A tyrosine on a β-strand lay at the heart of the modelled binding site on the target, a DUF35 domain-containing protein from Bdellovibrionota. All structures and binding outcomes described here were predicted by computer rather than measured.

Target sequence: MNKEIYERLENLAFKETIPFCYSCYKYAPTGRCKTCFSDDLMRHLEGVGVEFGTGWVIKALLEECLEQPDFEEIFEQSIDDCYGEEVRVGWLTLNPAQIIKNEDPISWEMAKSEYIDSLVEDGEIFEFSGNYYWVNEIEALLVESEAS

Starting minibinder, 73 residues: GPRPWDAEVEAVVEPYAAFARRLGLSDDRIYADLRPPVLEVISKFVPSEEDAEQVVKIILENVIRAERRAARQ

The predicted pose of the binder on its target:
Amino acid sequence: MNKEIYERLENLAFKETIPFCYSCYKYAPTGRCKTCFSDDLMRHLEGVGVEFGTGWVIKALLEECLEQPDFEEIFEQSIDDCYGEEVRVGWLTLNPAQIIKNEDPISWEMAKSEYIDSLVEDGEIFEFSGNYYWVNEIEALLVESEAS
Amino acid sequence: GPRPWDAEVEAVVEPYAAFARRLGLSDDRIYADLRPPVLEVISKFVPSEEDAEQVVKIILENVIRAERRAARQ
Repeated sequence: MNKEIYERLENLAFKETIPFCYSCYKYAPTGRCKTCFSDDLMRHLEGVGVEFGTGWVIKALLEECLEQPDFEEIFEQSIDDCYGEEVRVGWLTLNPAQIIKNEDPISWEMAKSEYIDSLVEDGEIFEFSGNYYWVNEIEALLVESEAS
Repeated sequence: GPRPWDAEVEAVVEPYAAFARRLGLSDDRIYADLRPPVLEVISKFVPSEEDAEQVVKIILENVIRAERRAARQ
């Protein structure tokens, strides 16, 4: 997991939300409710809702601002780059990626999964709550928000 | 439609419902989604008019968020 990216996303989550006392239904911007004195507070993300923690805020911000990679398309392109887009078998002109996928779909899915894992390990994509995002797109989002 | 026991409840809820209508909610949405959580809030706490607008906005946000989660399956 890219710890720097996560910490910056968590900081953004705090910046974009206000502590909220659900028991008193009031903002608690100082981190403690003025009515019941609780410091066990939800966070309010304007236009989205209230919930405990910051993970849901990060998820909401990423989903709103960014697109997930189309891994099928990206993996197919990597196979095309490796084997070419066309192979001739008699009178047929065929796409090797489609042949491999159709003839051995179990291995196709395993290889695609390994490819995705390699992108995560190489720091090219960031995985959060079962979703994936390009690190460079997260960084652009973070740079823009941190500058404001 | 208004009934005798509902008239008292409607009067308490009406300021919140009026604000929700200005935000564009249909009467069906107000009755189904807004009214129950508003009644729960005001049973605990009698908010000012300014607080009432905040309550409606946050309730609507959570309702919309729940709908989006359901649509994503």

That tyrosine, target Tyr25, was surrounded by binder Val41, Val55, Ile58 and Ile59. The binder's third helix continued across the target's strands, past target His44 and Val50, to reach target Trp56 and Glu63. Each variant carried substitutions in the binder and was compared with the baseline, the best design up to that point.

The first variant had leucine in place of Val41, valine in place of Ile59 and lysine in place of Glu61. Val41 and Ile59 had rested against target Tyr25, while Glu61 had hydrogen-bonded to target His44 and the backbone of target Gly47. Predicted recognition of the target was poorer. The binder could not be placed reliably; lysine's inability to accept hydrogen bonds may have contributed, but the substitutions were not separated.

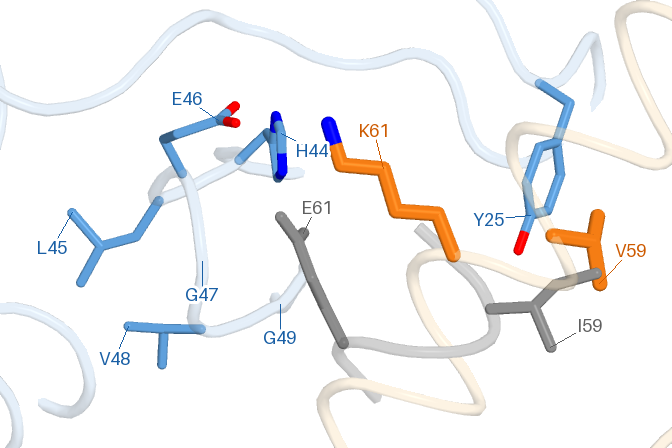
Lysine in place of Glu61 and valine in place of Ile59, overlaid on the earlier pose near target Tyr25, His44 and Gly47, with old side chains gray, new ones orange and target residues blue. The close-ups each come from a single predicted structure, whose polar contacts are dashed; some don't hold up in repeat predictions, and the text doesn't count them.

Histidine in place of Arg3 altered a loop residue that had no stable contact with the target. This variant's predicted affinity stayed about level with the baseline. His3 did not engage the target either, which probably explained the indifference, although binder Ile58 lost contact with target His44.

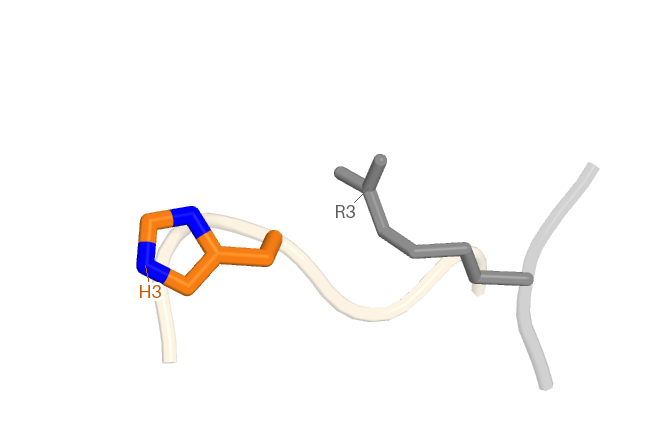
Histidine in place of Arg3, with the old binder overlaid on the new pose and no target residue near enough to draw.

Following isoleucine in place of Val41, a second-helix residue touching target Tyr25, the modelled complex showed essentially unchanged binding. Ile41 met the same ring, suggesting that either branched side chain served. Elsewhere, the salt bridge from binder Arg72 to target Glu63 disappeared.

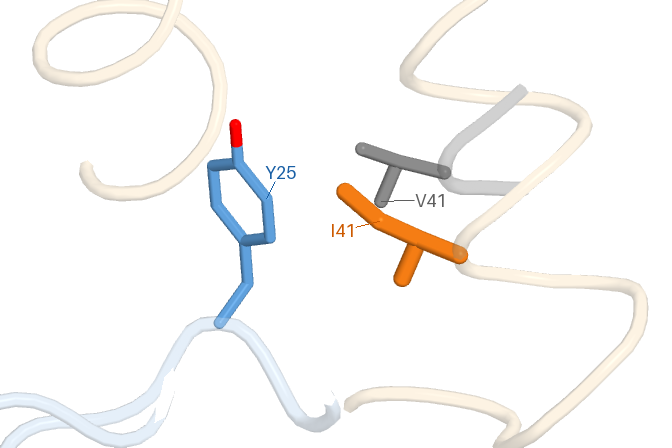
Isoleucine in place of Val41, beside target Tyr25.

The next variant combined methionine in place of Phe45, phenylalanine in place of Gln54 and isoleucine in place of Glu61. Phe45 had grazed target Cys24, Gln54 had touched target Tyr27 and hydrogen-bonded to the target's Tyr25 backbone, and Glu61 had held target His44 and Gly47. The net prediction was poorer binding. No dependable pose emerged, though the removal of two hydrogen-bonding side chains offered a plausible cause.

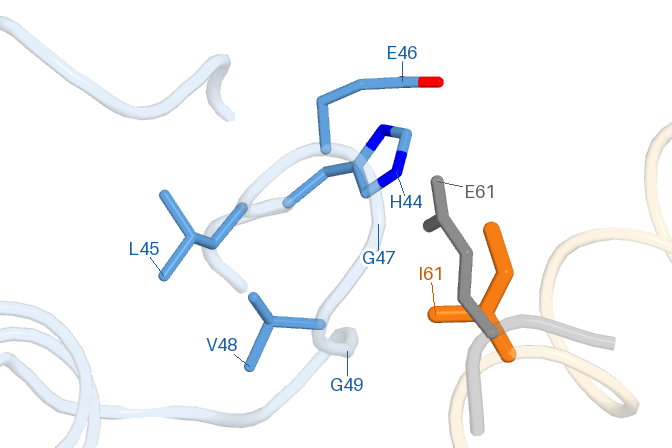
Isoleucine in place of Glu61, near target His44, Glu46 and Gly47.

Valine in place of Gln54, asparagine in place of Glu61 and isoleucine in place of Asn62 changed residues that had hydrogen-bonded to the target backbone at Tyr25, Gly47 and Val50, respectively. The computed effect was unfavorable for binding. The new contacts were uncertain, but valine and isoleucine side chains cannot form such bonds, and asparagine may have been too short.

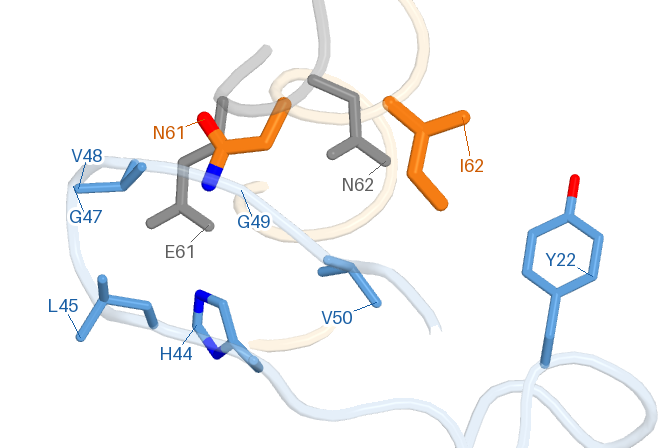
Asparagine in place of Glu61 and isoleucine in place of Asn62, near target His44, Gly47 and Val50.

Proline in place of Arg72 changed the residue that had paired with target Glu63. Predicted binding stayed about level, although the binder's placement was uncertain. The salt bridge thus seemed dispensable, and a proline so near the chain's end probably had little helix to disturb.

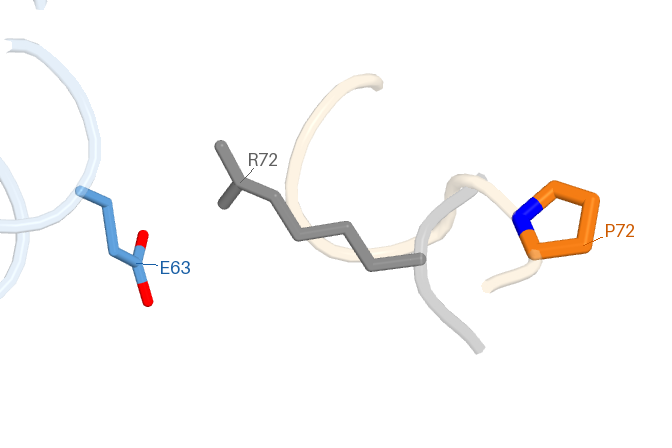
Proline in place of Arg72, overlaid on the earlier pose beside target Glu63.

The starting design next received leucine in place of Tyr31, which had no lasting target contact, and isoleucine in place of Val55, which had touched target Tyr25. Predicted recognition was far better, and this variant became the baseline. Ile55 still met Tyr25 and Leu31 stayed off the interface, but binder Arg3 now lay against target Tyr22 and Tyr25 and hydrogen-bonded to the Tyr22 backbone. Recruitment of this loop may have outweighed the loss of packing by binder Val41 on target Tyr25 and by binder Glu61 on target His44, along with binder Arg72's salt bridge.

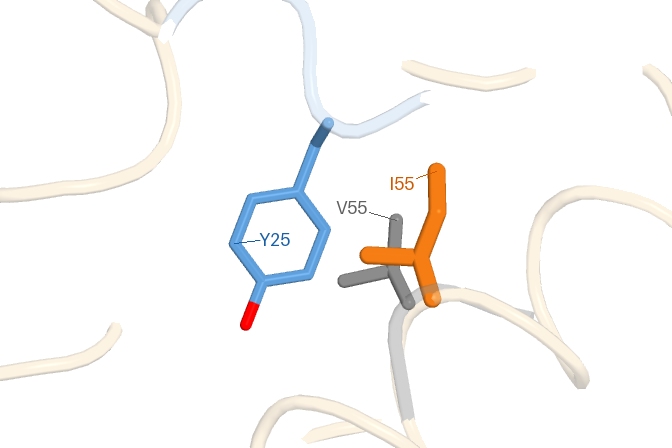
Isoleucine in place of Val55, beside target Tyr25.

Arginine in place of Pro4, valine in place of Ile59 and tyrosine in place of Arg65 came together. Pro4 had made no regular target contact, Ile59 had touched target Tyr25, and Arg65 had lain across target Val48 and Trp56 while pairing with target Glu51. Expected affinity sank far below the baseline. With no trustworthy pose, a looser loop, thinner packing and the missing salt bridge all remained possible causes.

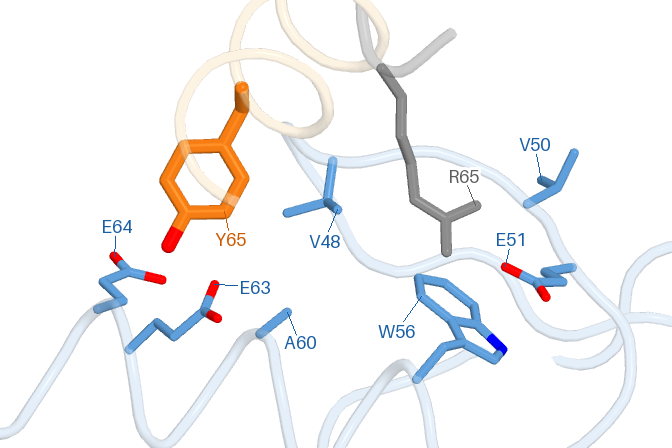
Tyrosine in place of Arg65, overlaid on the earlier pose near target Val48, Glu51 and Trp56.

Following glutamine in place of Gly1, which had only brushed target Ser23, the modelled complex showed much the same binding. Gln1 found no steady partner, as might be expected of a mobile chain end.

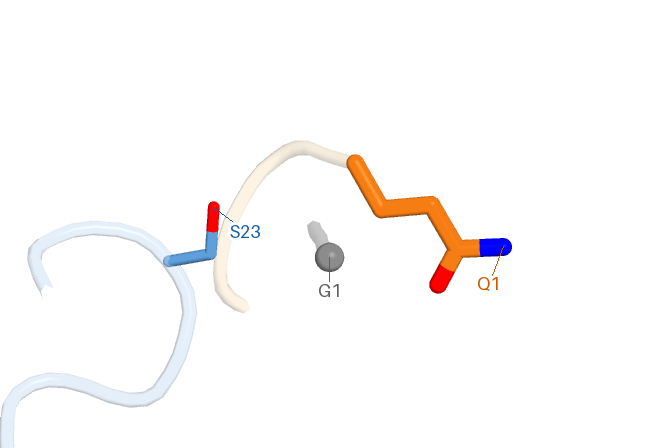
Glutamine in place of Gly1, near target Ser23.

Tyrosine in place of Glu61 changed only the residue hydrogen-bonded to target His44 and the target's Gly47 backbone. The result was much poorer predicted binding. No reliable pose was obtained, but a bulky ring probably could not reproduce the carboxylate's bonds, and any relief of repulsion from nearby target Glu46 did not compensate.

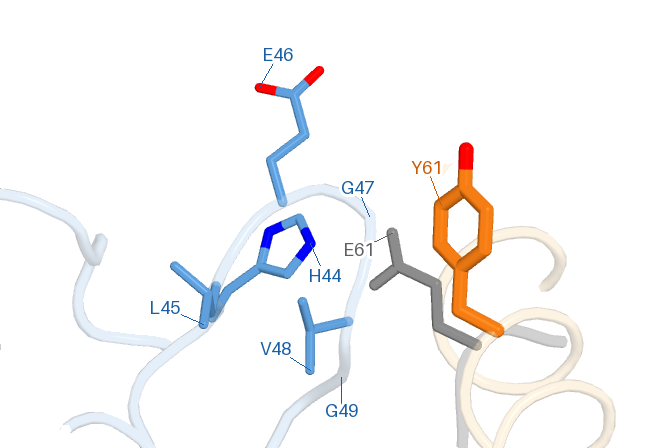
Tyrosine in place of Glu61, near target His44, Glu46 and Gly47.

Serine in place of Glu61 put a small polar group at the same site. The computed effect was strongly unfavorable for binding. The pose was again unresolved. That small and large replacements both fared badly suggested a need for glutamate's reach and hydrogen-bond acceptors.

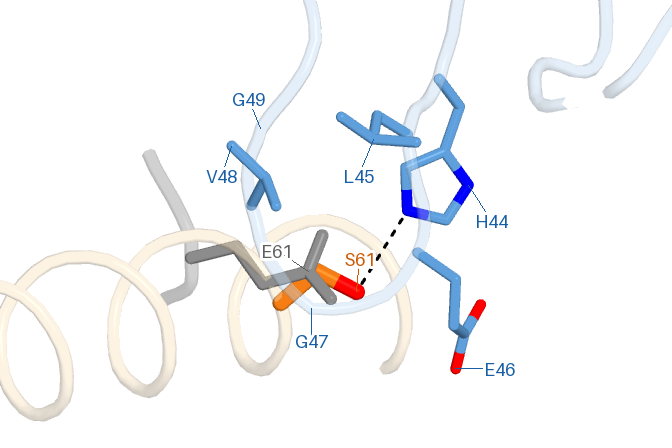
Serine in place of Glu61, near target His44, Glu46 and Gly47.

Histidine in place of Arg3 was then tested with the arginine lying against target Tyr22 and Tyr25. Predicted binding rose, and the substitution joined the baseline. His3 kept both contacts and the hydrogen bond to the Tyr22 backbone, and binder Pro2 now reached Tyr22, although binder Asn62 lost a hydrogen bond to Tyr25. The compact ring apparently suited these tyrosines, but only with the loop already at the target, which would explain its earlier neutrality.

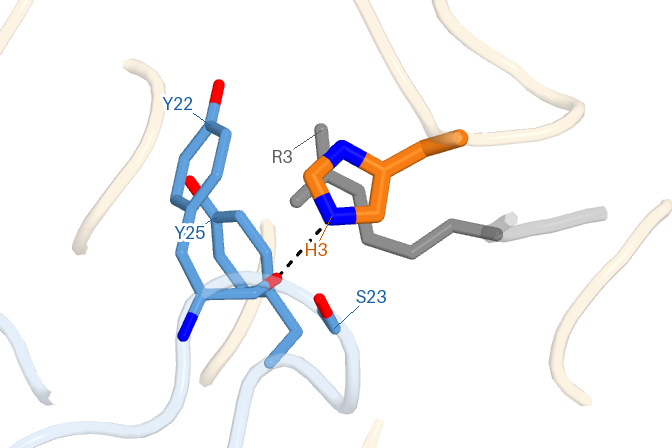
Histidine in place of Arg3, with target Tyr22, Ser23 and Tyr25.

Valine in place of Ile55 restored the starting residue at a position touching target Tyr25. Predicted recognition was far poorer. Val55 still met the ring, and binder Val41 and Phe45 gained contact with target Tyr25 and Cys24, respectively, but binder Pro2 and His3 let go of target Tyr22. In this sequence, isoleucine's extra carbon seemed to support the arrangement that engaged the loop.

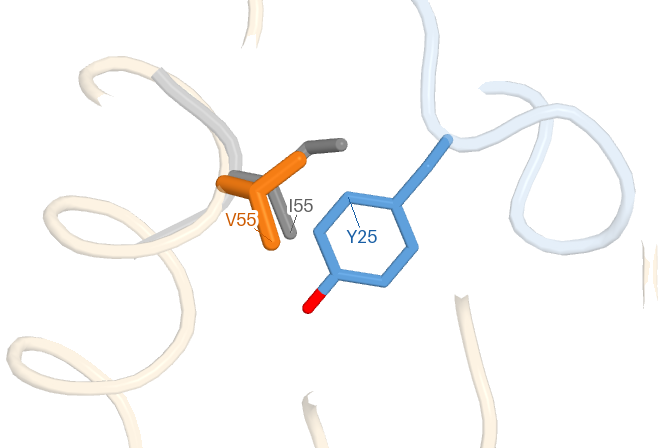
Valine in place of Ile55, beside target Tyr25.

Phenylalanine in place of Trp5 was paired with tyrosine in place of Arg65. Trp5 had touched target Tyr25, and Arg65 had contacted target Val48, Glu51 and Trp56. The modelled complex showed roughly unchanged binding. Phe5 retained the Tyr25 contact and Tyr65 met target Val48 and Ala60, while target Glu51 lost its salt bridges to binder Arg65 and Arg69, and binder Ile58 and Ile59 lost some packing. New hydrogen bonds from binder His3 and Gln54 to the target backbone, and a salt bridge from binder Asp51 to target Lys26, may have compensated.

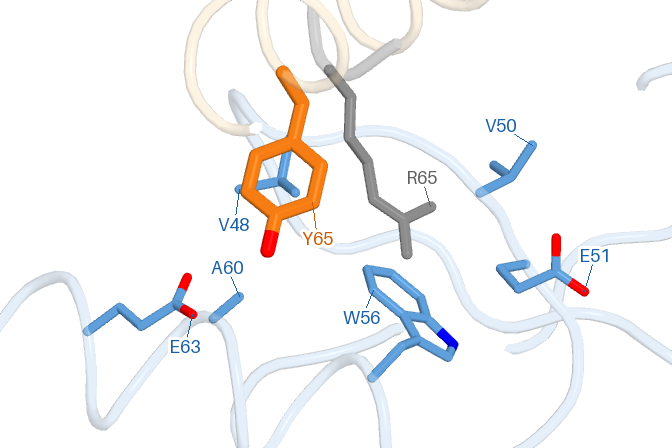
Tyrosine in place of Arg65, near target Val48, Glu51, Trp56 and Ala60.

Glutamate in place of Asp33 lengthened a second-helix residue that lay off the interface. Predicted binding was largely unaffected. Glu33 also made no steady target contact and kept the same charge, so presumably little changed.

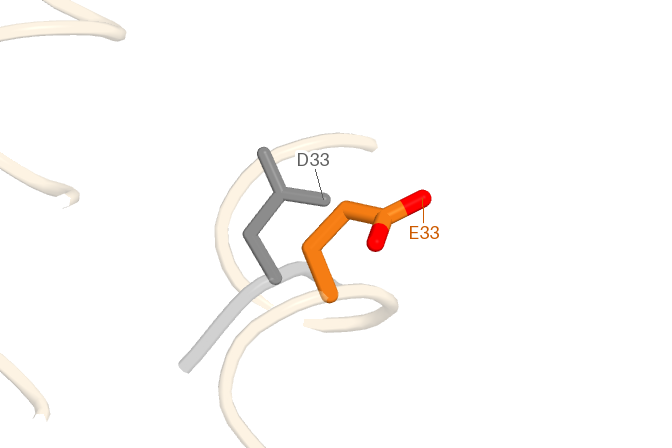
Glutamate in place of Asp33, with no target residue near enough to draw.

Valine in place of Ile55 was also combined with valine in place of Ile64 and glutamate in place of Arg69. Ile55 had touched target Tyr25, Ile64 had lacked a steady target partner, and Arg69 had formed a salt bridge with target Glu51. The computed effect was favorable for binding, and all three substitutions entered the baseline. Val55 kept its Tyr25 contact, while neither Val64 nor Glu69 engaged the target. These contacts did not explain the gain, but the cost of valine at position 55 evidently depended on the surrounding sequence.

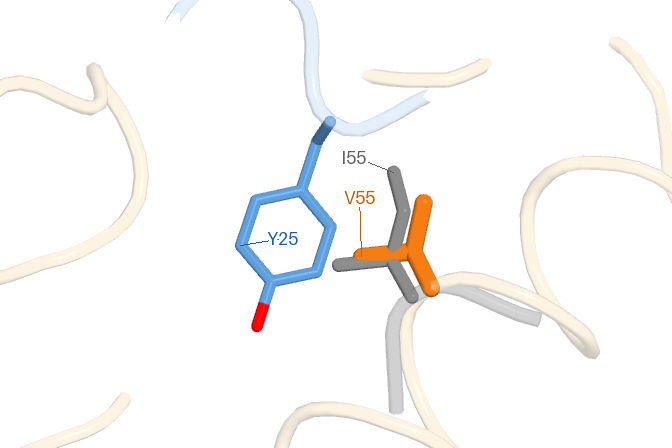
Valine in place of Ile55, next to target Tyr25.

Another variant had phenylalanine in place of His3, serine in place of Val55 and methionine in place of Arg65. His3 had engaged target Tyr22 and Tyr25, Val55 had touched Tyr25, and Arg65 had paired with target Glu51 beside target Val48 and Trp56. Predicted binding dropped sharply. The binder had no well-defined placement; losing a side-chain hydrogen-bonding group, a hydrophobic contact and a salt bridge together was a likely cause.

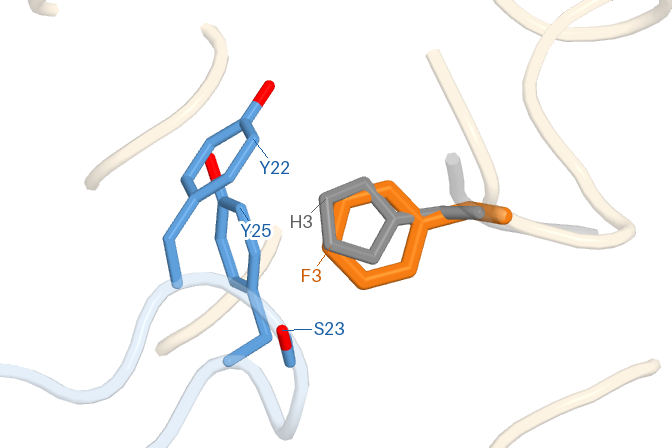
Phenylalanine in place of His3, overlaid on the earlier pose near target Tyr22, Ser23 and Tyr25.

The best design overall carried histidine in place of Arg3, leucine in place of Tyr31, valine in place of Ile64 and glutamate in place of Arg69, with position 55 back at valine. Its interface was modelled with confidence, and its predicted binding was far better than that of the starting design.

Final sequence: GPHPWDAEVEAVVEPYAAFARRLGLSDDRILADLRPPVLEVISKFVPSEEDAEQVVKIILENVVRAEREAARQ

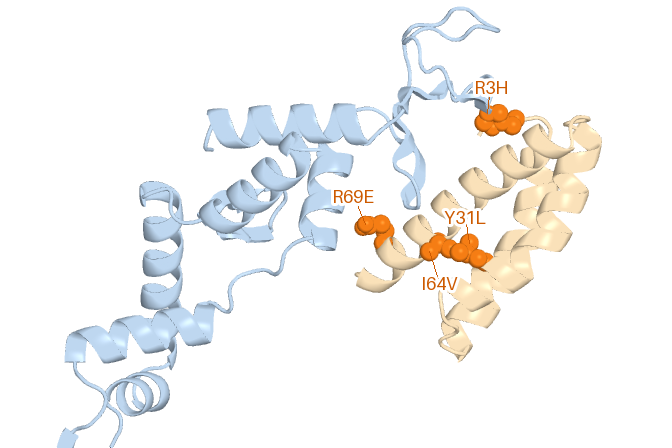
The whole final complex, with the target pale blue, the binder pale orange and side chains that differ from the start as orange spheres.

Taken together, the predictions favored a binder that enclosed target Tyr25 with an aromatic residue at position 5 and branched hydrophobic residues at 55, 58 and 59, with Ile58 also reaching target Phe20, Tyr27, His44 and Val50. Whether isoleucine or valine served at 55 depended on context. They also favored an N-terminal loop resting on target Tyr22, with histidine at position 3. Along the binder's third helix, the preferred design had Glu61 bonded to target His44 and Gly47, Asn62 bonded to the target's Val50 backbone, Lys57 paired with target Glu46, and Arg65 paired with target Glu51, although tyrosine at 65 was tolerated in one combination.

The substitutions tried singly at binder positions 1, 33, 41 and 72 mattered little. The clearest thing to avoid was replacing Glu61, since every variant lacking it was predicted to bind less well. Combinations that removed several polar contacts at once or shortened Ile59 also fared poorly, though their individual substitutions could not be assigned the blame.